How does a protein grip a surface where small hydrophobic side chains lie among arginines and exposed backbone? The site on this RNA-binding S4 domain-containing protein from Paracoccus poses that problem across its strands, loops and a neighbouring helix. The binder is a nanobody, numbered sequentially along its chain rather than by an antibody scheme. Every structure and binding effect described here is computed, not measured.

Target: MVETIRLDRWLCHARVFKTRSLAADRIAAGGIRVNGVPCRKPGQELRPGDVVTAAVPGGVRSLRMRAPGARRGPPAEARLLYDDLDAPAGDGAPAAPWPDEDED

Starting nanobody: QVQLVESGGGSAQPGGSLRLSCAVSGSISNIIYMGWFRQAPGKQRELVARIYIGNGGTNYADSVKGRFTISRDNGWNTVYLQSNSLKPEDSAVYYCNVVRFIPEGFRFKDYWGQGTQVTVSS

Predicted complex (target, then binder):
């Protein structure tokens, strides 16, 4: 069974935005991509495995959806809804060259 | 500003292989992901493959899954597309794409190379 959810609702459930209205505004303004494609439809359906890239005040979040979630719950519940692709491999140096550290 | 230079295009026989490369220079901070798109005559440009900077997650078009592999160097200076088991329908101009986060306005900006032709003949 594949469960889907609107993009604006999922962004709220995942606590990317505080409210569904804020999520919809960011989507319409061009701050959201789904599977790398710009998306301006708040009602775009998401399914498990889709990757959402969102511009937020703290930078960029790239999240692979795991589940739609039943509600906007506390942070620990929200983190179960996605795999976080933001974190660089290794110790938080996303633009840092891996070859420099490996080869030196 | 980001500059993108593709190479590795050309002609191949069905079942053959090509390796595309894209050299990335300039302002490489805030790159979110890199990828390859292609466009055949009379068709819309379509995603081929993408790789995200964080965990290195990838996306592939269904039409190339299992045949094409995207990769990059650890410094994000070069992105590659290894294109195996080529078919005539893979013939297109292949474009390198880089996406940066633009903090002003919370937006993304696409950068595109000039494209490299891939031709698969029978």

Each step makes one or more replacements in the incumbent, the best design so far, and is compared with it.

Q: What does Asp110Tyr do in the nanobody's CDR3 loop?

A: It is predicted to be deleterious. Asp110 forms a salt bridge with target Arg33, whereas the tyrosine variant has no reliable pose. A neutral ring cannot pair with that charge, which probably explains the loss.

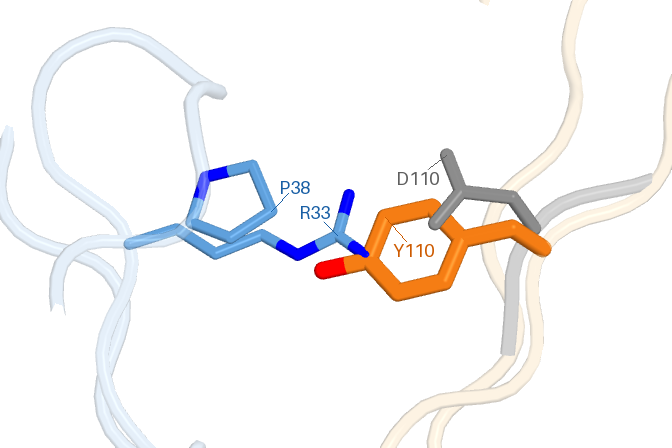
Asp110Tyr is overlaid on the earlier pose near target Arg33 and Pro38, with the old side chain gray, the new one orange and target residues blue. Dashes in these pictures mark polar contacts in a single prediction; the text counts only contacts that most of the models share.

Q: How does Tyr52Lys/Phe108Arg fare?

A: Predicted binding is reduced, and the pose becomes uncertain. In CDR2, Tyr52 rests on target Val51 and Ser62, while CDR3's Phe108 covers target Gly31, Arg33, Thr53, Ala54, Ala55 and Val60. Positive charges plausibly suit these largely uncharged patches poorly, though either replacement could be responsible.

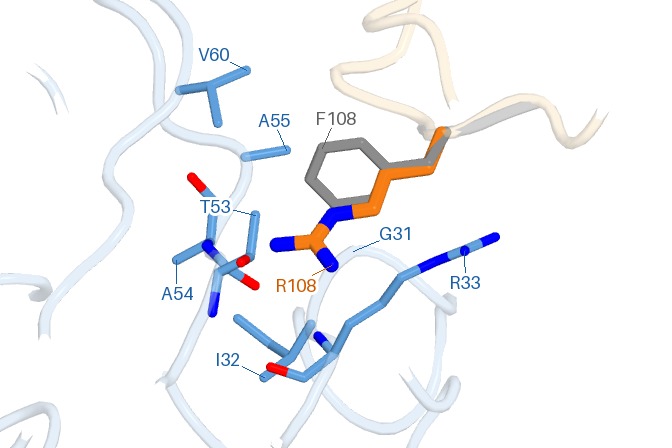
Phe108Arg is overlaid on the earlier pose near target Arg33, Ala55 and Val60.

Q: What about Ile32Met/Tyr52Met/Val99Tyr?

A: This variant is expected to be a weaker binder. CDR1's Ile32 touches target Val60, and CDR3's Val99 touches target Arg33. With both reshaped and the Tyr52 ring gone, no dependable arrangement emerges, so hydrophobic character alone seems insufficient.

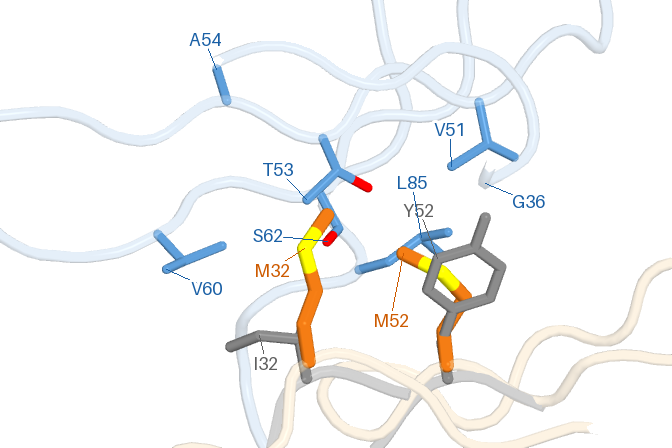
Tyr52Met and Ile32Met are overlaid on the earlier pose near target Val51, Val60 and Ser62.

Q: What happens with Tyr52Phe alone?

A: It is predicted to bind more weakly. The ring that lay against target Val51 and Ser62 remains, yet the complex cannot be modelled with confidence. The hydroxyl apparently matters, although Tyr52 shows no hydrogen bond to the target that would explain why.

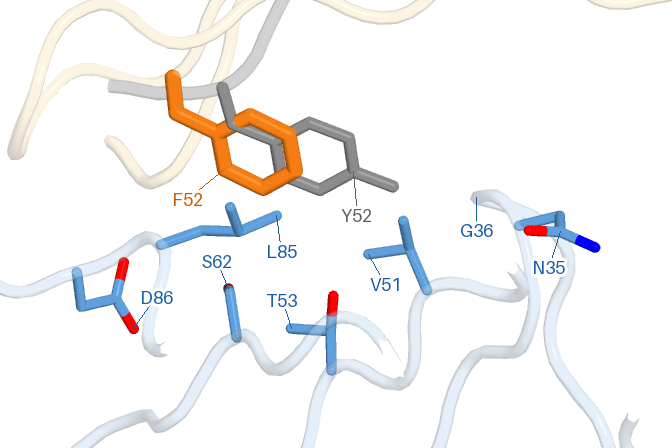
Tyr52Phe is shown near target Val51, Ser62 and Leu85.

Q: Where does Tyr33His/Asn55Lys/Phe106Glu lead?

A: It is inferior by the score and has no trustworthy pose. Tyr33 in CDR1 hydrogen-bonds to target Arg33 and the Gly36 backbone. Asn55 in CDR2 lies on target Leu85 and pairs backbones with Ala87, and Phe106 in CDR3 contacts target Arg26, Val56 and Pro57. Glutamate may suit that valine and proline badly, but its effect is not isolated.

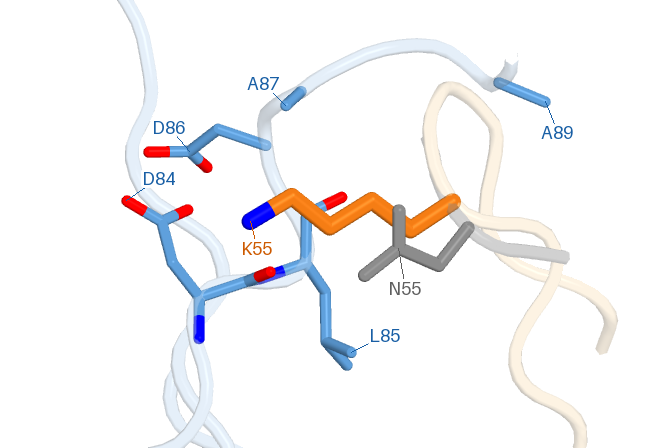
Asn55Lys is overlaid on the earlier pose near target Asp84, Leu85 and Ala87.

Q: What follows from Gly54Trp/Phe101Ser?

A: The pair is predicted to be deleterious. CDR2's Gly54 only grazes the target stretch from Leu85 to Ala89, while CDR3's Phe101 covers target Ala55, Gly59 and Val60. The variant's placement is unresolved, perhaps because tryptophan crowds that stretch or serine leaves the hydrophobic patch bare.

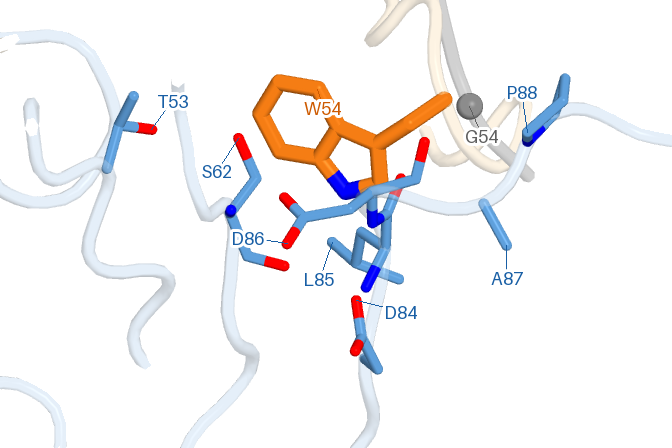
Gly54Trp is overlaid on the earlier pose near target Leu85, Asp86 and Ala87.

Q: How does Gly57Lys/Val99Asp compare?

A: Predicted binding is reduced, with no reliable pose. Gly57 in CDR2 has no lasting target contact, and Val99 leans on target Arg33. Aspartate might seem a natural partner for arginine, but this position may need nonpolar packing instead. The lysine could also be at fault.

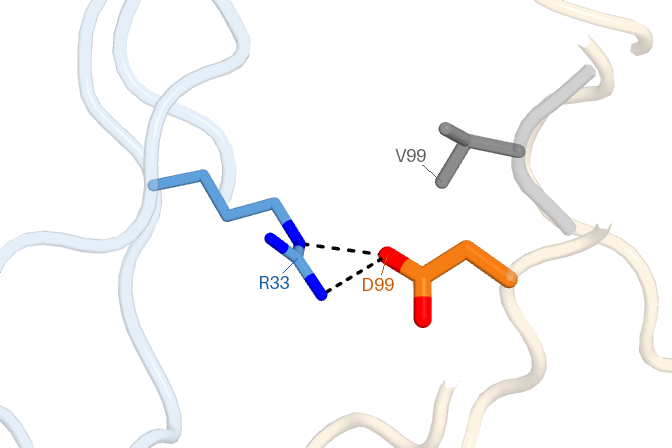
Val99Asp is shown beside target Arg33.

Q: What is the effect of Tyr52Leu/Asp110Glu?

A: A weaker binder is expected, and its position on the target is uncertain. Leucine removes the ring from target Val51 and Ser62, while glutamate lengthens the acid facing target Arg33. Since changing Tyr52 alone already hurts the prediction, this says little about glutamate.

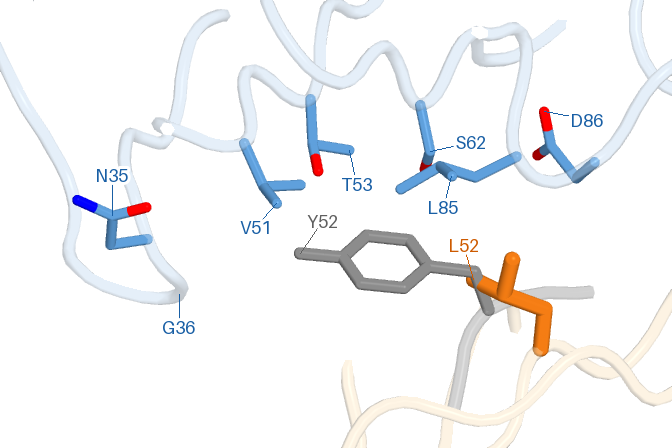
Tyr52Leu is shown near target Val51, Ser62 and Leu85.

Q: And Arg50Pro/Ile53Val/Phe108Ile?

A: The combination is predicted to be roughly neutral, so the incumbent stays. In CDR2, proline gives up Arg50's packing on target Asn35 and Gly36 and its hydrogen bond to the Asn35 backbone. Position 53 makes no steady contact either way. Ile108 retains only target Arg33 and Ala55, and Val99 leaves Arg33, while nanobody Asn59 gains target Val51. The contacts do not explain why so much loss is tolerated.

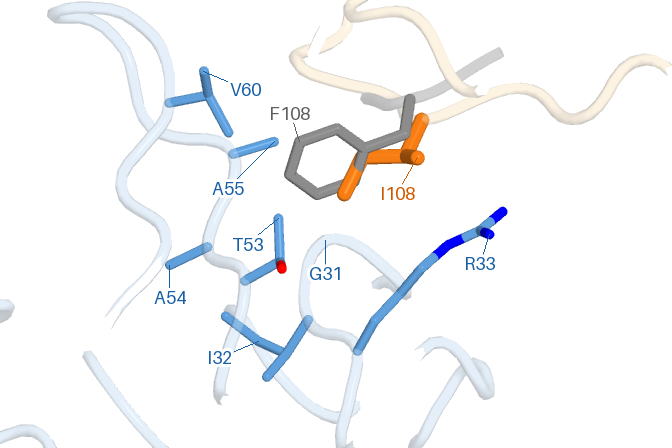
Phe108Ile is shown near target Arg33, Ala55 and Val60.

Q: What does Val99Met/Arg107Thr bring?

A: Predicted binding is improved, and this becomes the incumbent. Like valine, Met99 packs against target Arg33, and its flexible chain may fit there better. Arg107 in CDR3 only brushed target Ala55, and threonine makes no steady contact. Nanobody Phe106 also gains a backbone hydrogen bond to target Arg26. Neither replacement can be credited alone.

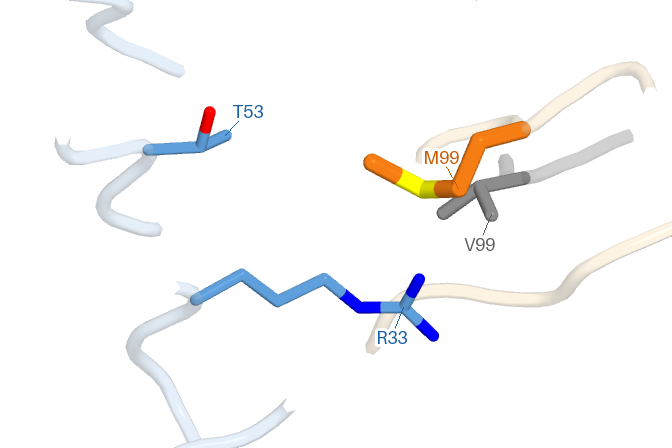
Val99Met is shown near target Arg33 and Thr53.

Q: How does Gly57Tyr/Phe101Tyr/Phe108Tyr perform?

A: It is inferior by the score, without a dependable pose. Both phenylalanines lie on target Ala55 and Val60, where added hydroxyls may be costly to bury. Tyrosine may also be too large where Gly57 skims target Arg64 and Leu85.

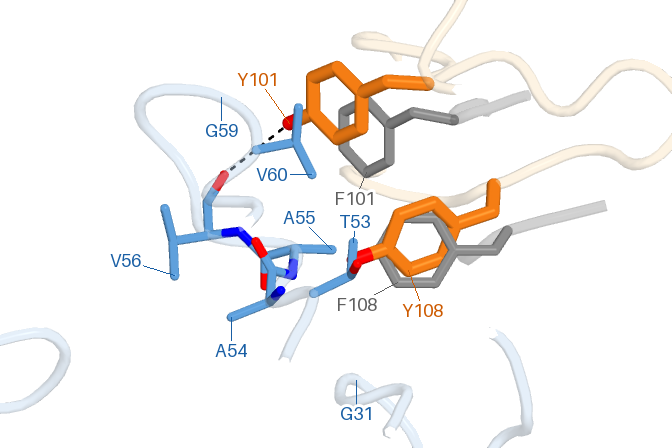
Phe108Tyr and Phe101Tyr are shown near target Thr53, Ala55 and Val60.

Q: What does Gly57Ala do?

A: It is predicted to bind more tightly and is carried forward. A glancing contact with target Leu85 becomes real packing, although Phe106's backbone hydrogen bond to target Arg26 disappears. This single replacement suggests a small space that a methyl group fills, consistent with the poorer variants carrying lysine or tyrosine here.

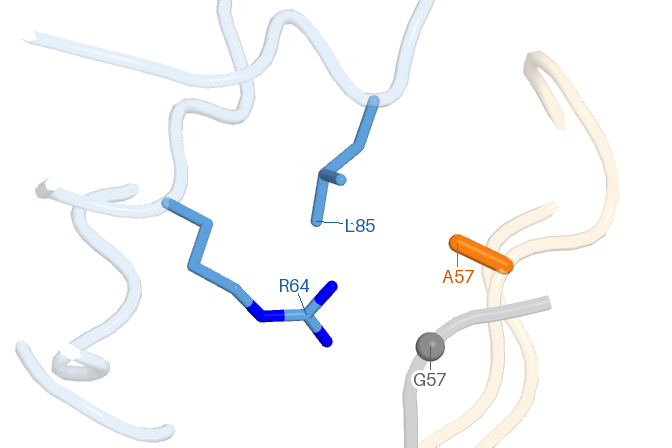
Gly57Ala is shown near target Arg64 and Leu85.

Q: What comes of Tyr33Ser/Phe106Leu/Lys109Ala?

A: It is expected to be a much stronger binder and takes over as incumbent. Serine gives up Tyr33's hydrogen bonds to target Arg33 and Gly36. Leu106 keeps target Val56 and Pro57 but releases Arg26 and Ala55, while CDR3 position 109 still just brushes target Arg33. Nanobody Asn55 loses a hydrogen bond to the target Asp84 backbone.

Meanwhile, framework Phe37 and Leu47 gain target Val37 and Asn35 respectively, and nanobody Arg50 packs on target Gly36. Smaller side chains may let the framework settle closer, but the replacements' contributions cannot be separated.

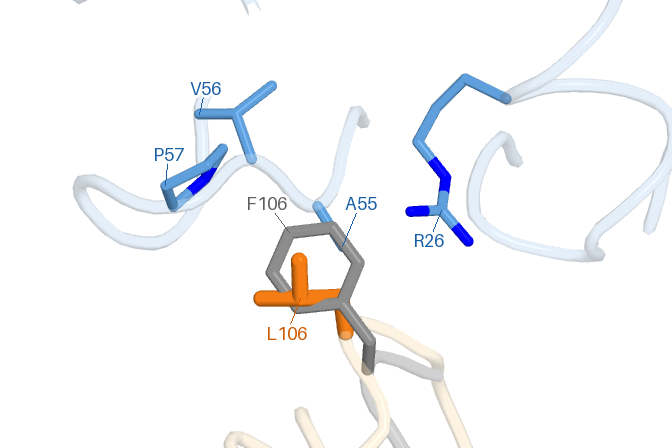
Phe106Leu is shown near target Arg26, Val56 and Pro57.

Q: How does Tyr52His/Asn59Gly turn out?

A: It is predicted to be deleterious. His52 keeps target Leu85 and adds hydrogen bonds to its backbone and to Asp86, but abandons Val51 and Ser62. Glycine removes CDR2 Asn59's contact with target Val51, and nanobody Arg50 shifts from target Gly36 to Asn35. The new polar bonds apparently cannot make up for uncovering Val51.

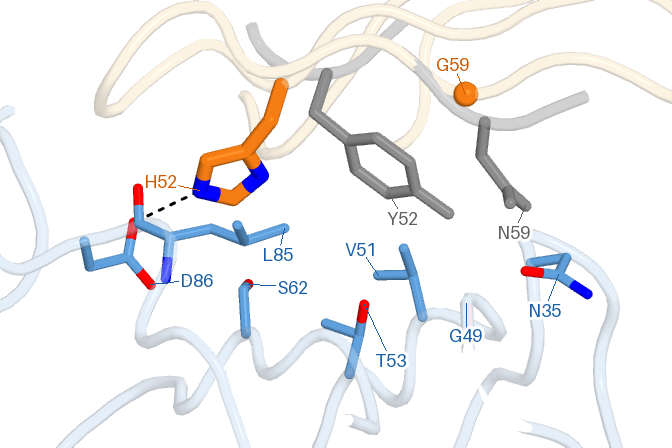
Tyr52His and Asn59Gly are shown near target Val51, Ser62, Leu85 and Asp86.

Q: What results from Ile32Leu/Arg50Lys?

A: Predicted binding is greatly reduced. Leu32 still contacts target Val60, but Lys50 scarcely reaches target Gly36, and framework Phe37 loses target Val37. Loosening this edge may be the cause. However, the earlier Pro50 variant was about neutral in another background, and leucine's share is unknown.

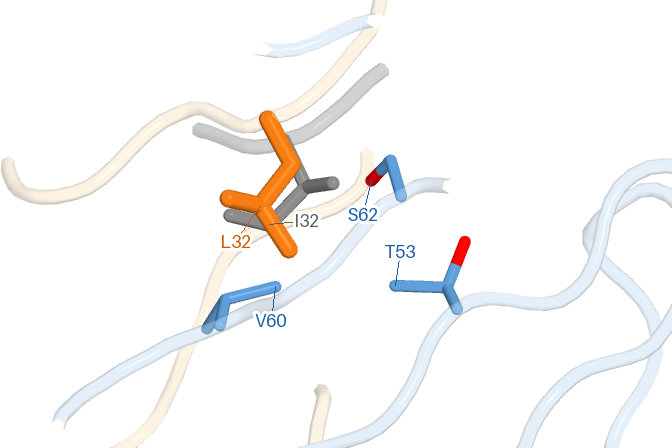
Ile32Leu is shown near target Thr53, Val60 and Ser62.

Q: What does Gly54Lys/Leu106Ile change?

A: Predicted binding is essentially unchanged, and the incumbent remains. Lys54 packs against target Asp86. Ile106 keeps target Val56 and Pro57, adding Ala55 and a backbone hydrogen bond to Arg26. Nanobody Asn55 loses its backbone pairing with target Leu85, so gains and losses may cancel.

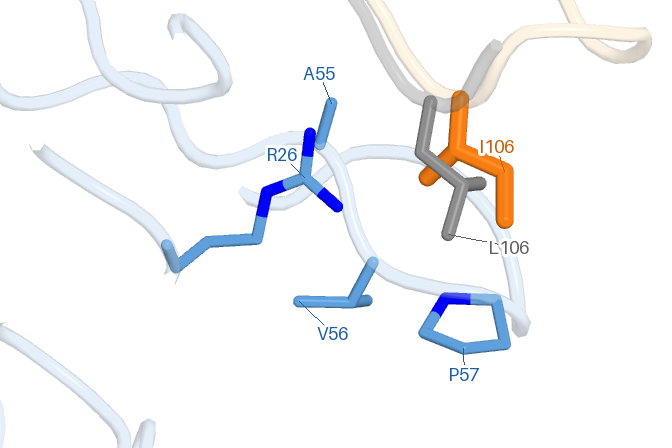
Leu106Ile is shown near target Arg26, Ala55, Val56 and Pro57.

The best design overall carries Tyr33Ser/Gly57Ala/Val99Met/Phe106Leu/Arg107Thr/Lys109Ala. It is predicted to bind far more tightly than the start, with a confidently modelled interface.

Final nanobody: QVQLVESGGGSAQPGGSLRLSCAVSGSISNIISMGWFRQAPGKQRELVARIYIGNGATNYADSVKGRFTISRDNGWNTVYLQSNSLKPEDSAVYYCNVMRFIPEGLTFADYWGQGTQVTVSS

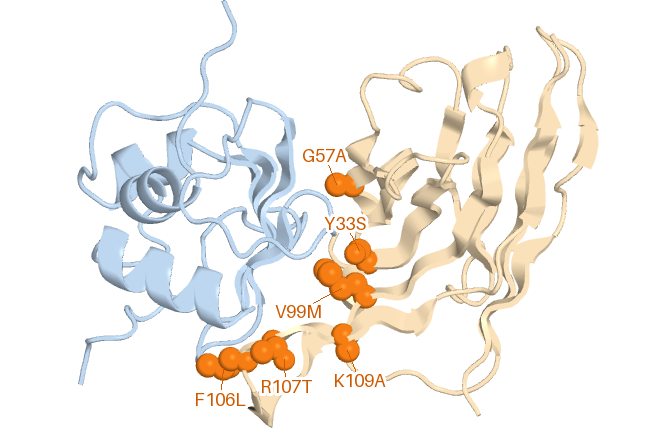
The whole final complex shows the target in pale blue, the nanobody in pale orange and side chains that differ from the start as orange spheres.

For this target, the predictions favor hydrophobic cover around Ala55 and Val60, supplied by nanobody Ile32, Phe101 and Phe108, with an aliphatic side chain at 106 against target Val56 and Pro57. Target Arg33 is well served by a salt bridge from Asp110 and packing from Met99.

In CDR2, they favor tyrosine at 52, joined by Asn59 over target Val51. Asn55 and a small Ala57 hold target Leu85, and the Thr58 backbone bonds to target Arg64. Nanobody Phe37, Leu47 and Arg50 cover the target's Asn35 to Val37 loop, contacts seen together once positions 33, 106 and 109 are smaller.

The clearest things to avoid are replacing Tyr52 and trading Asp110 for a neutral ring. Bulk at 57 and polar groups at 101 or 108 also look unfavorable, though they appear only in combination. Extra hydrogen bonds alone do not ensure better predicted binding.